# Side-chain replacements in a minibinder for ribosomal protein eL22

The binder covered a surface of large ribosomal subunit protein eL22 that combined aromatic and aliphatic side chains with exposed backbone and an acidic stretch near the C-terminus. All structures and outcomes were computed rather than measured, with the effect of each change inferred from the modelled interface.

Target sequence: MAVKPVSTPKAAKRVFKIDCSLPLGDSIFDMDNFQQYIASRIKVNGKTANLGEDIVVEADGDFLNVTTTIAFSKRYLKYLTKKFLKKNNFRDYMRVSATGSYTYTIKYFDLEGGDEEFEGEEEEN

Starting binder, 65 residues: QEREIRRRFRRFRRELRRSRSVAEVRRLNVEYKAFFKQSTLPLATKALVMTVLKSKRRMRELAAQ

The two are predicted to dock like this:
């Protein structure tokens, strides 16, 4: 019988995906920055930067894939993705939408208006 | 720095309104995104996103002609 403190129990293998095709295709943010953020912020056994072999965060084209063999929730991934958007000042313009059982997609809000913040400055000639 | 961001975005809108082809809109989109990405100010982030969205709309309009 091992006496070591219990590591996180294994669970069925799952692949969670975040479709970033819109913001990547539009050059809004870099996949490397997003991947590093998610990989650094996922907590395992109460600790960040503790993924080991239990959680693998990889970019696959325009998707960020989070492959897990321990308990991991889809909603937790949504939370981290929203935090990334907030940190980078994108939260007012982008949303994280569930588009499949294990998939989120980053989409834009409909930004009718918003031009007024760029008006009102007079140029003196 | 916000003054320059506002001026550049207004210039983008004028040039976008005058654009006559999808290729021209793509060029404007690349140029102005590059400018707005240089700043971390929230206003520059707004300008960046609006550049993208307005460019997409303009390209759809031109393609429908």
């Amino acid at each position: 019988m091992a006496v070591k403190p219990v590591s996180t129990p294994k669970a069925a293998k799952r692949v969670f995906k975040i479709d970033c095709s819109l913001p990547l295709g539009d050059s809004i943010f870099d996949m490397d920055n997003f991947q590093q953020y998610i990989a650094s912020r996922i907590k395992v056994n109460g600790k960040t930067a503790n993924l080991g072999e239990d959680i693998v965060v990889e970019a696959d084209g325009d998707f960020l894939n989070v492959t897990t063999t321990i308990a991991f929730s889809k909603r937790y991934l949504k939370y981290l993705t929203k935090k990334f958007l907030k940190k980078n000042n994108f939260r007012d313009y982008m949303r994280v939408s569930a588009t499949g059982s294990y998939t989120y997609t980053i989409k834009y809000f409909d930004l009718e208006g918003g031009d007024e913040e760029f008006e009102g400055e007079e140029e003196e000639n | 720095q916000e003054r320059e961001i506002r001026r550049r975005f207004r210039r983008f809108r004028r040039e976008l309104r005058r654009s006559r082809s999808v290729a021209e809109v793509r060029r404007l989109n690349v140029e102005y995104k590059a400018f707005f990405k240089q700043s971390t100010l929230p206003l520059a982030t707004k300008a960046l996103v609006m550049t993208v969205l307005k460019s997409k709309r303009r390209m759809r309009e031109l393609a429908a002609q």

Helix 3 of the binder lay across target residues Ile28, Phe90, Tyr93, Tyr108, Leu111 and Phe118. Helix 1 met the acidic stretch, also touching Phe118, while helix 2 reached the target backbone at Asp26 and Ser27. Each variant was built on the running best, initially the starting design, and compared with it.

## Helix 3 and the aromatic surface

Given I5F/V52L/L53E, the model expected greatly diminished binding. Binder Leu53 had packed against target Tyr108 and Leu111, and glutamate kept only Leu111. The larger Leu52 reached Tyr108 as well as Asp26, while position 5 still only grazed Phe118. A carboxylate on a hydrophobic patch was a plausible cost, although the replacements were not separated.

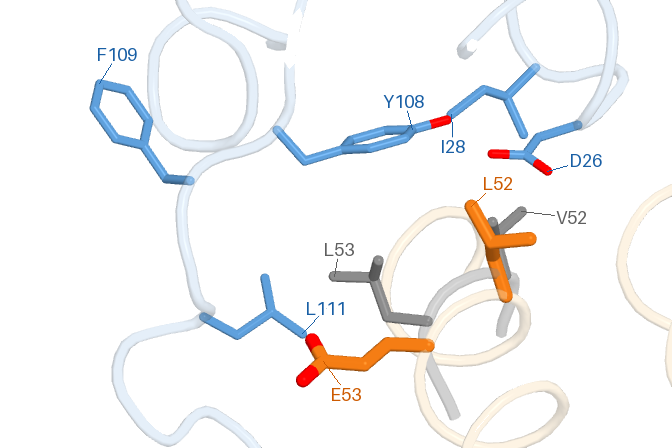
V52L and L53E near target Asp26, Tyr108 and Leu111, with old side chains in gray, new ones in orange and target residues in blue. In every panel, a dashed line is a polar contact in that particular model; the discussion ignores those that don't recur across predictions.

Predicted binding after R10Q/K46R/L53A was worse than that of the running best. Binder Gln10 preserved the hydrogen bond to the backbone of target Phe118. Arg46 kept the salt bridge with Glu117 but lost lysine's packing and hydrogen bond at Gly114. Ala53 was too short to reach Tyr108 and only brushed Leu111, so either helix 3 replacement could have contributed.

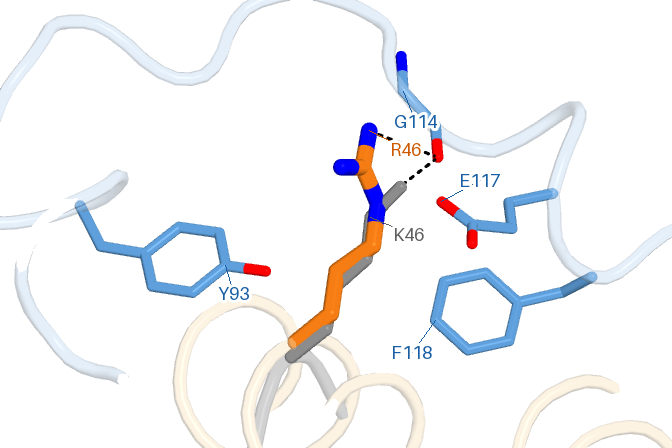
K46R with target Tyr93, Gly114, Glu117 and Phe118.

L43M/K46V/V49L was evaluated for its effect on binding, and the prediction was strongly unfavorable. Binder Met43 retained leucine's partners, target Glu117 and Phe118. Val46 still packed on Tyr93 and Phe118 but, lacking an amino group, lost both the Glu117 salt bridge and the Gly114 hydrogen bond. Leu49 exchanged Tyr108 for Ile28.

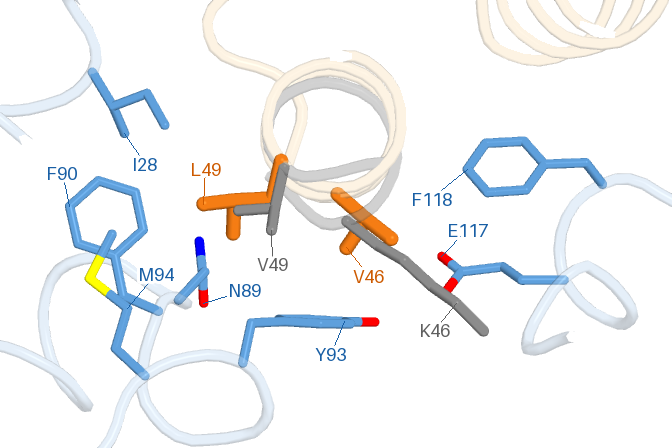
K46V and V49L with target Ile28, Tyr93, Glu117 and Phe118.

Model output for T45G indicated impaired binding. Binder Thr45 had rested on target Asn89 and Phe90, whereas glycine made only glancing contact with Asn89 and Tyr93. The backbone of binder Thr40 gained a hydrogen bond to Asn89, and Leu48 reached Phe90. These gains apparently did not offset the lost packing or glycine's low helix propensity in this sequence.

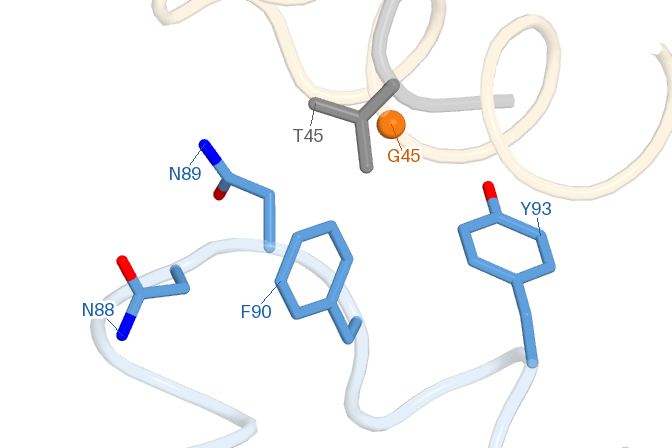
T45G with target Asn89, Phe90 and Tyr93.

With R6K/K46A/L53Q, binding was expected to be diminished. Binder Lys6 stayed on target Phe118 but lost the hydrogen bond to the Glu117 backbone. Ala46 retained only Tyr93, so the salt bridge to Glu117 disappeared too. Gln53 kept both of leucine's partners, though a polar amide was probably less suited to them.

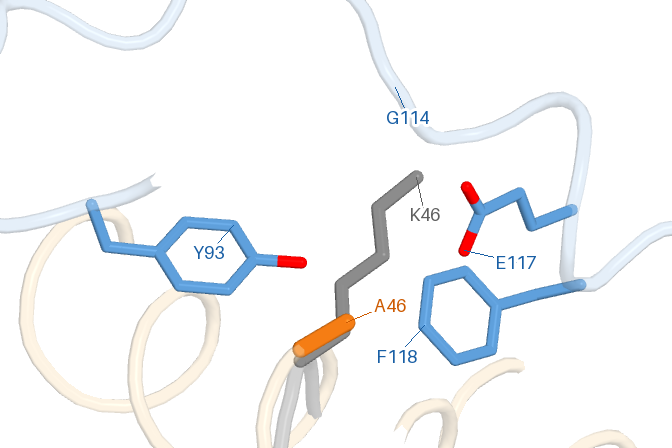
K46A with target Tyr93, Gly114, Glu117 and Phe118.

Modelled binding after T45M/V49S/L53V was far worse than that of the running best. The binder could not be placed reliably, leaving the new contacts unknown. The original residues had lain along one face of helix 3, against target Asn89, Phe90, Tyr93, Tyr108 and Leu111. Enlarging one while shortening the others may have spoiled that fit.

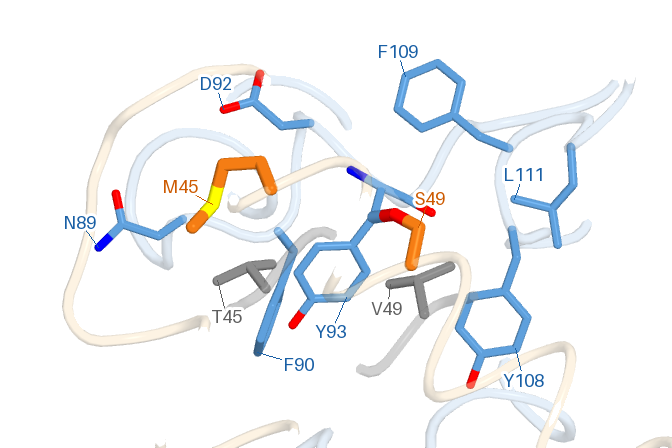
V49S and T45M with target Asn89, Phe90, Tyr93 and Tyr108.

## The acidic stretch and the flanking contacts

E4R was assessed next, and the predicted effect was neutral. Neither side chain at binder position 4 made steady contact with the target, although neighboring Arg3 gained packing on target Glu124. Added positive charge away from the contact face brought no evident benefit, and the variant was not retained.

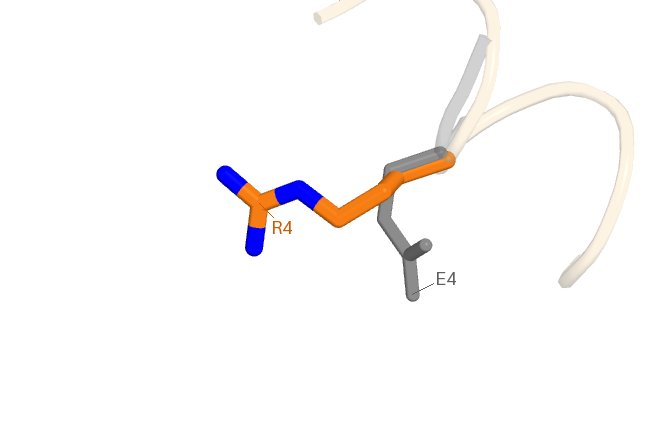
E4R, with no target residue close enough to be drawn.

For R3Q/K46R/L48Y, the model indicated severely impaired binding. Binder Gln3 lost the salt bridge and packing with target Glu121, while Arg46 this time preserved both polar interactions of lysine. Tyr48 stayed on Ile28 and hydrogen-bonded to the Ser27 backbone, as binder Lys37 lost its own bond there. These modest changes did not clearly explain so large a decline.

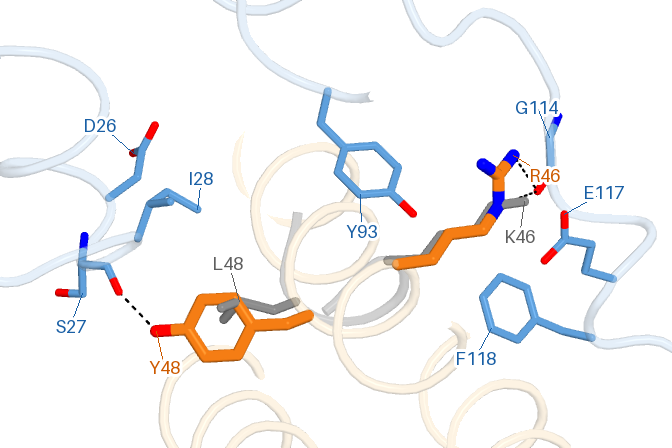
K46R and L48Y with target Ser27, Ile28, Tyr93, Gly114 and Glu117.

Given R10I/R13S/V52A, the model expected much weaker binding. Binder Ile10 packed on target Glu121 but could not reproduce arginine's hydrogen bond to the Phe118 backbone. Ser13 lost the salt bridges with Asp115 and Glu119, while Ala52 still touched Asp26. Removing long, basic side chains opposite an acidic segment was the likeliest cause.

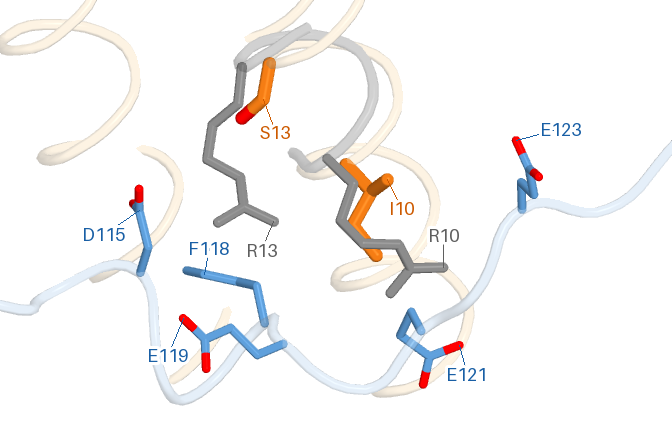
R10I and R13S with target Asp115, Phe118, Glu119 and Glu121.

## Helices 2 and 3 across the central surface

Predicted binding after V30A/K33L/M50F was better than that of the running best. Binder Phe50 added target Leu111 to methionine's contacts with Gly114 and Asp115, and Phe9 gained packing on Asp115. Leu33 gave up a hydrogen bond to the Asp26 backbone, and position 30 remained off the interface. The broad ring may have covered the surface better, but its contribution was not isolated. All three replacements were carried forward.

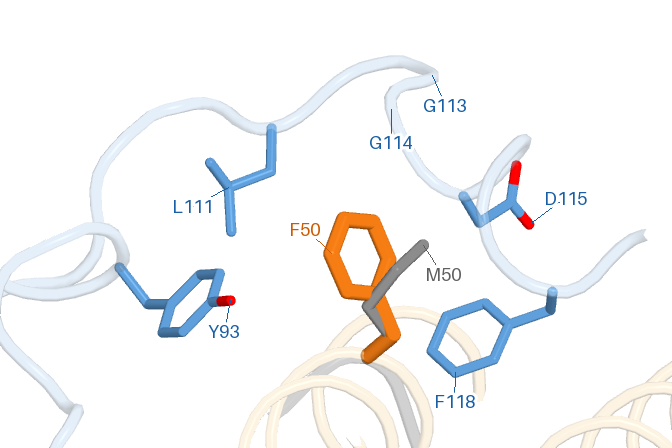
M50F with target Tyr93, Leu111, Gly114 and Asp115.

R6L/T45Y/V49K was evaluated, and the computed effect on binding was strongly unfavorable. Binder Leu6 lost the hydrogen bond to the target Glu117 backbone, and Tyr45 kept Asn89 but lost Phe90. Lys49 left Tyr108 and formed a salt bridge with Glu116. The binder shifted, losing the Arg10–Phe118 hydrogen bond and the Arg13–Asp115 salt bridge, which suggested that the new bulk and charge did not fit the original arrangement.

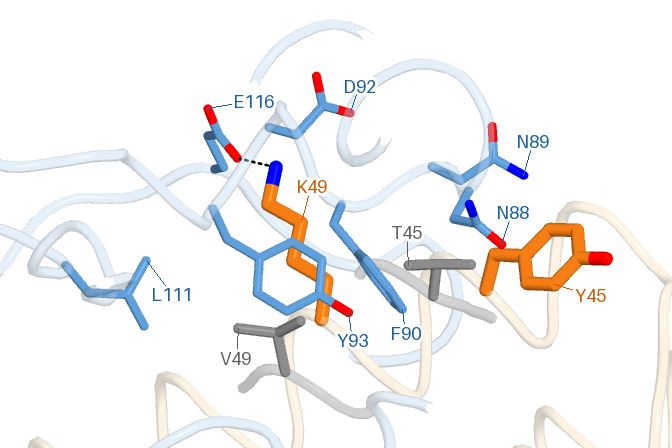
V49K and T45Y with target Asn89, Phe90, Asp92, Tyr93 and Glu116.

Model output for E15Q indicated essentially unaltered binding. Binder position 15 had no stable target contact as either acid or amide. A salt bridge appeared between binder Arg10 and target Glu122 without evident benefit, and the running best was kept.

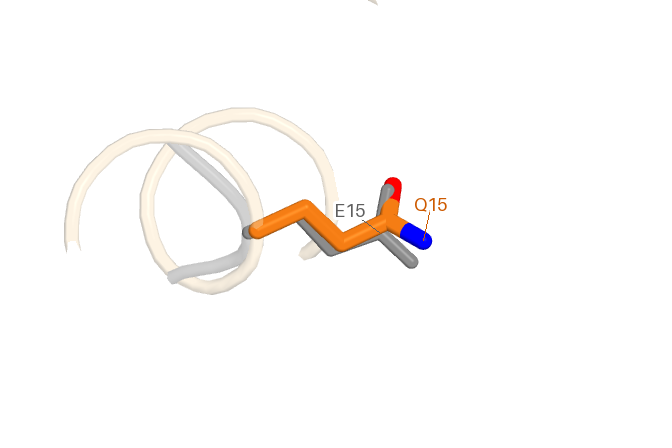
E15Q, with no target residue near enough to be shown.

With T45L/A47Y/L53I, binding was expected to be sharply diminished. No dependable binding orientation emerged, so the new contacts could not be assigned. Binder Thr45 had sat against target Asn89 and Phe90, Ala47 against Phe118, and Leu53 against Tyr108 and Leu111. Larger side chains at the first two sites may have crowded the interface.

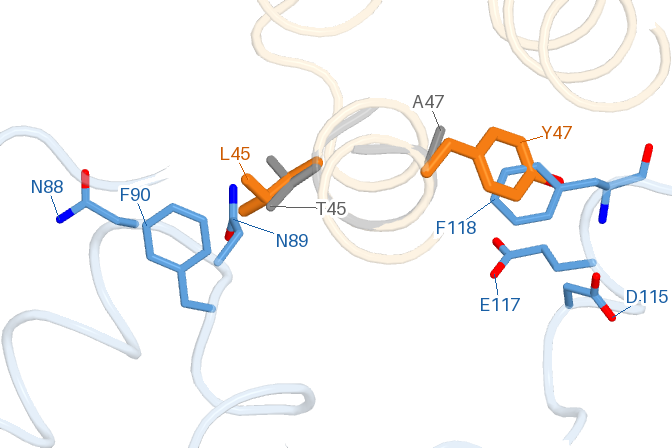
T45L and A47Y laid onto the earlier design's pose, with target Asn89, Phe90 and Phe118.

Modelled binding after K37Y/L53Q/K56N fell far below that of the running best. Binder Tyr37 kept the hydrogen bond to the target Ser27 backbone and added packing on Ile28. Gln53 lost Tyr108, and Asn56 reduced the salt bridge with Asp26 to a neutral hydrogen bond. Binder Arg57 also lost a salt bridge with Glu112, so both packing and charge pairing may have suffered at this end of helix 3.

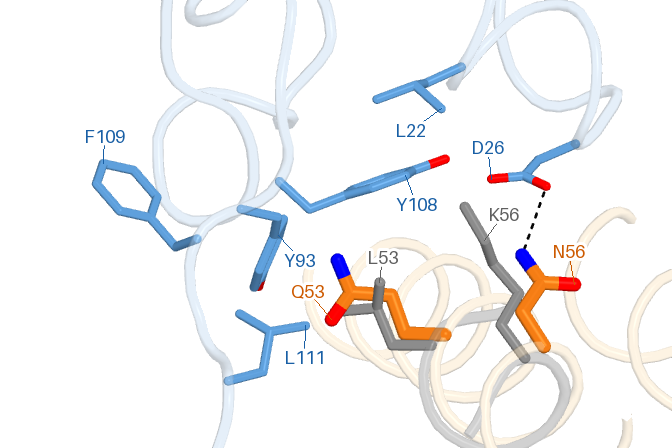
L53Q and K56N with target Asp26, Tyr108 and Leu111.

V49L was assessed alone, and the prediction was unfavorable. Binder Leu49 retained target Tyr93 and Tyr108 and added Ile28 and Phe90, while Pro42 lost its packing on Asn89. Wider contact therefore did not mean better predicted binding. The longer side chain may have kept the start of helix 3 from settling against the target.

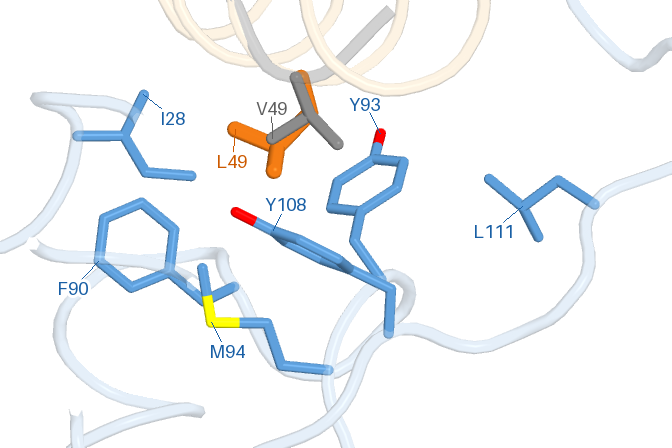
V49L with target Ile28, Phe90, Tyr93 and Tyr108.

## Around target Phe118 and Asn89

For R3Y/F9L/A47V, the model indicated greatly impaired binding. Binder position 3 lost its already marginal contact with target Glu121 and Glu122. Leu9 and Val47 both still touched Phe118, but position 9 lost Asp115. The hydrogen bonds from binder Arg6 and Arg10 to the target backbone also vanished, suggesting that reshaping the residues around Phe118 had disturbed the neighboring segment.

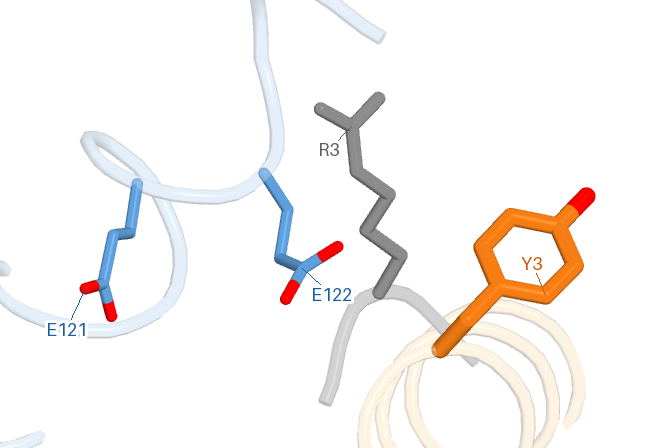
R3Y with target Glu121 and Glu122.

Given T45G, now on the V30A/K33L/M50F background, the model expected improved binding. Threonine's packing on target Asn89 and Phe90 again gave way to light contact, and again binder Thr40 bonded to Asn89 and Leu48 reached Phe90. This time the backbone of binder Leu41 also hydrogen-bonded to Asn89. Glycine may have allowed a closer approach, but its benefit depended on the surrounding sequence, and the contacts only partly explained the reversal. T45G was carried forward.

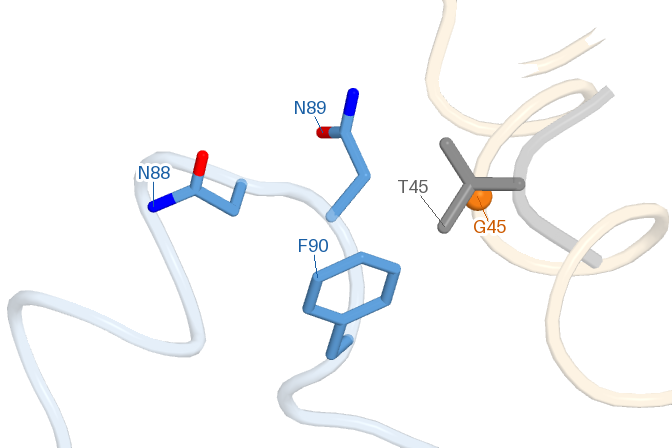
T45G with target Asn88, Asn89 and Phe90.

Predicted binding after L48I/F50Y/A63E surpassed that of the running best. Binder Ile48 kept leucine's partners, target Ile28 and Phe90, and position 63 remained out of contact. Tyr50 maintained packing on Tyr93, Leu111 and Gly114, exchanged Asp115 for Phe118, and hydrogen-bonded to the Gly113 backbone. A hydroxyl meeting exposed backbone was a plausible source of the gain, though it was not tested alone. All three replacements were retained.

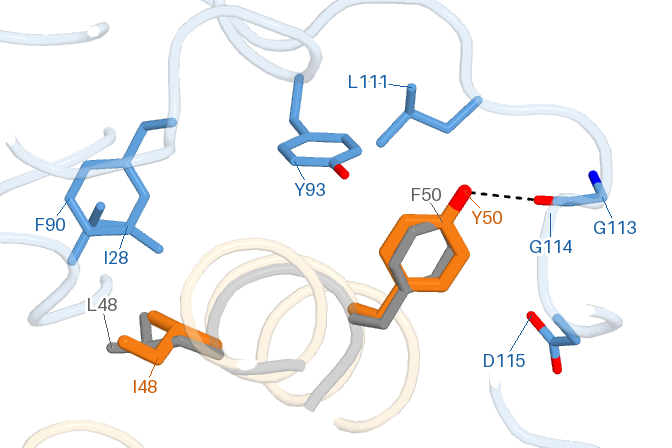
F50Y and L48I with target Ile28, Phe90, Tyr93, Leu111 and Gly113.

L43F was evaluated, and the computed effect on binding was unfavorable. Binder Phe43 packed on target Glu117 and Phe118, as leucine had. However, Ile48 lost Ile28, and the hydrogen bond from Tyr50 moved from the backbone of Gly113 to that of Leu111. The larger ring may have nudged helix 3 out of its preferred position.

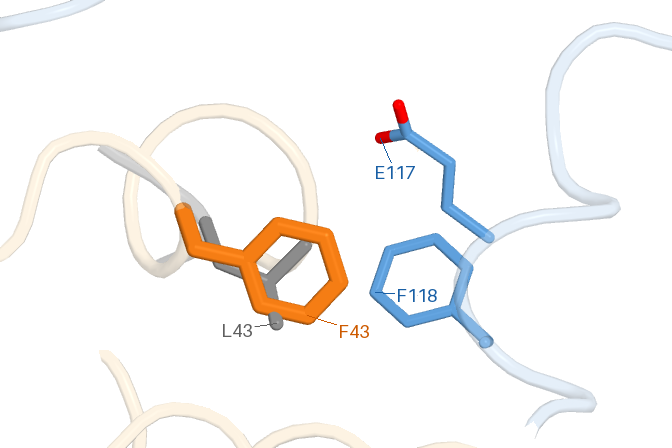
L43F with target Glu117 and Phe118.

## The interface as a whole

The best design overall carried V30A/K33L/T45G/L48I/F50Y/A63E, counting position 50 from its intermediate phenylalanine, which had replaced the starting methionine. Its predicted binding was far better than that of the start, and its interface was modelled with confidence.

Final binder: QEREIRRRFRRFRRELRRSRSVAEVRRLNAEYLAFFKQSTLPLAGKAIVYTVLKSKRRMRELEAQ

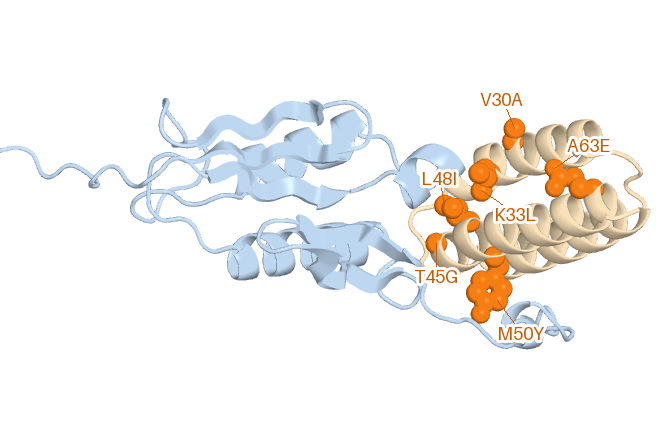
The final complex, with the target in pale blue, the binder in pale orange and side chains that differ from the start as orange spheres.

The predictions favored a closely fitted hydrophobic face on binder helix 3. This comprised Ile48 against target Ile28 and Phe90, compact Val49 against Phe90, Tyr93 and Tyr108, and Leu53 against Tyr108 and Leu111. An aromatic residue at position 50 featured in two improved variants, with tyrosine also reaching the Gly113 backbone. Binder Phe9, Leu43 and the small Ala47 surrounded target Phe118. Glycine at position 45 accompanied backbone hydrogen bonds to Asn89, but was favored only after V30A/K33L/M50F.

Around this core, the predictions favored basic residues with specific partners: binder Lys46 with target Glu117 and the Gly114 backbone, Arg13 with Asp115 and Glu119, and Lys56 with Asp26. Every variant that replaced Lys46 or Leu53 fared worse, although each carried other replacements too. The clearest changes to avoid were enlargements at positions 43 and 49, each unfavorable on its own. Bulky residues at positions 45 and 47 appeared only in much poorer variants, and charge changes away from the interface offered no predicted gain when tested alone.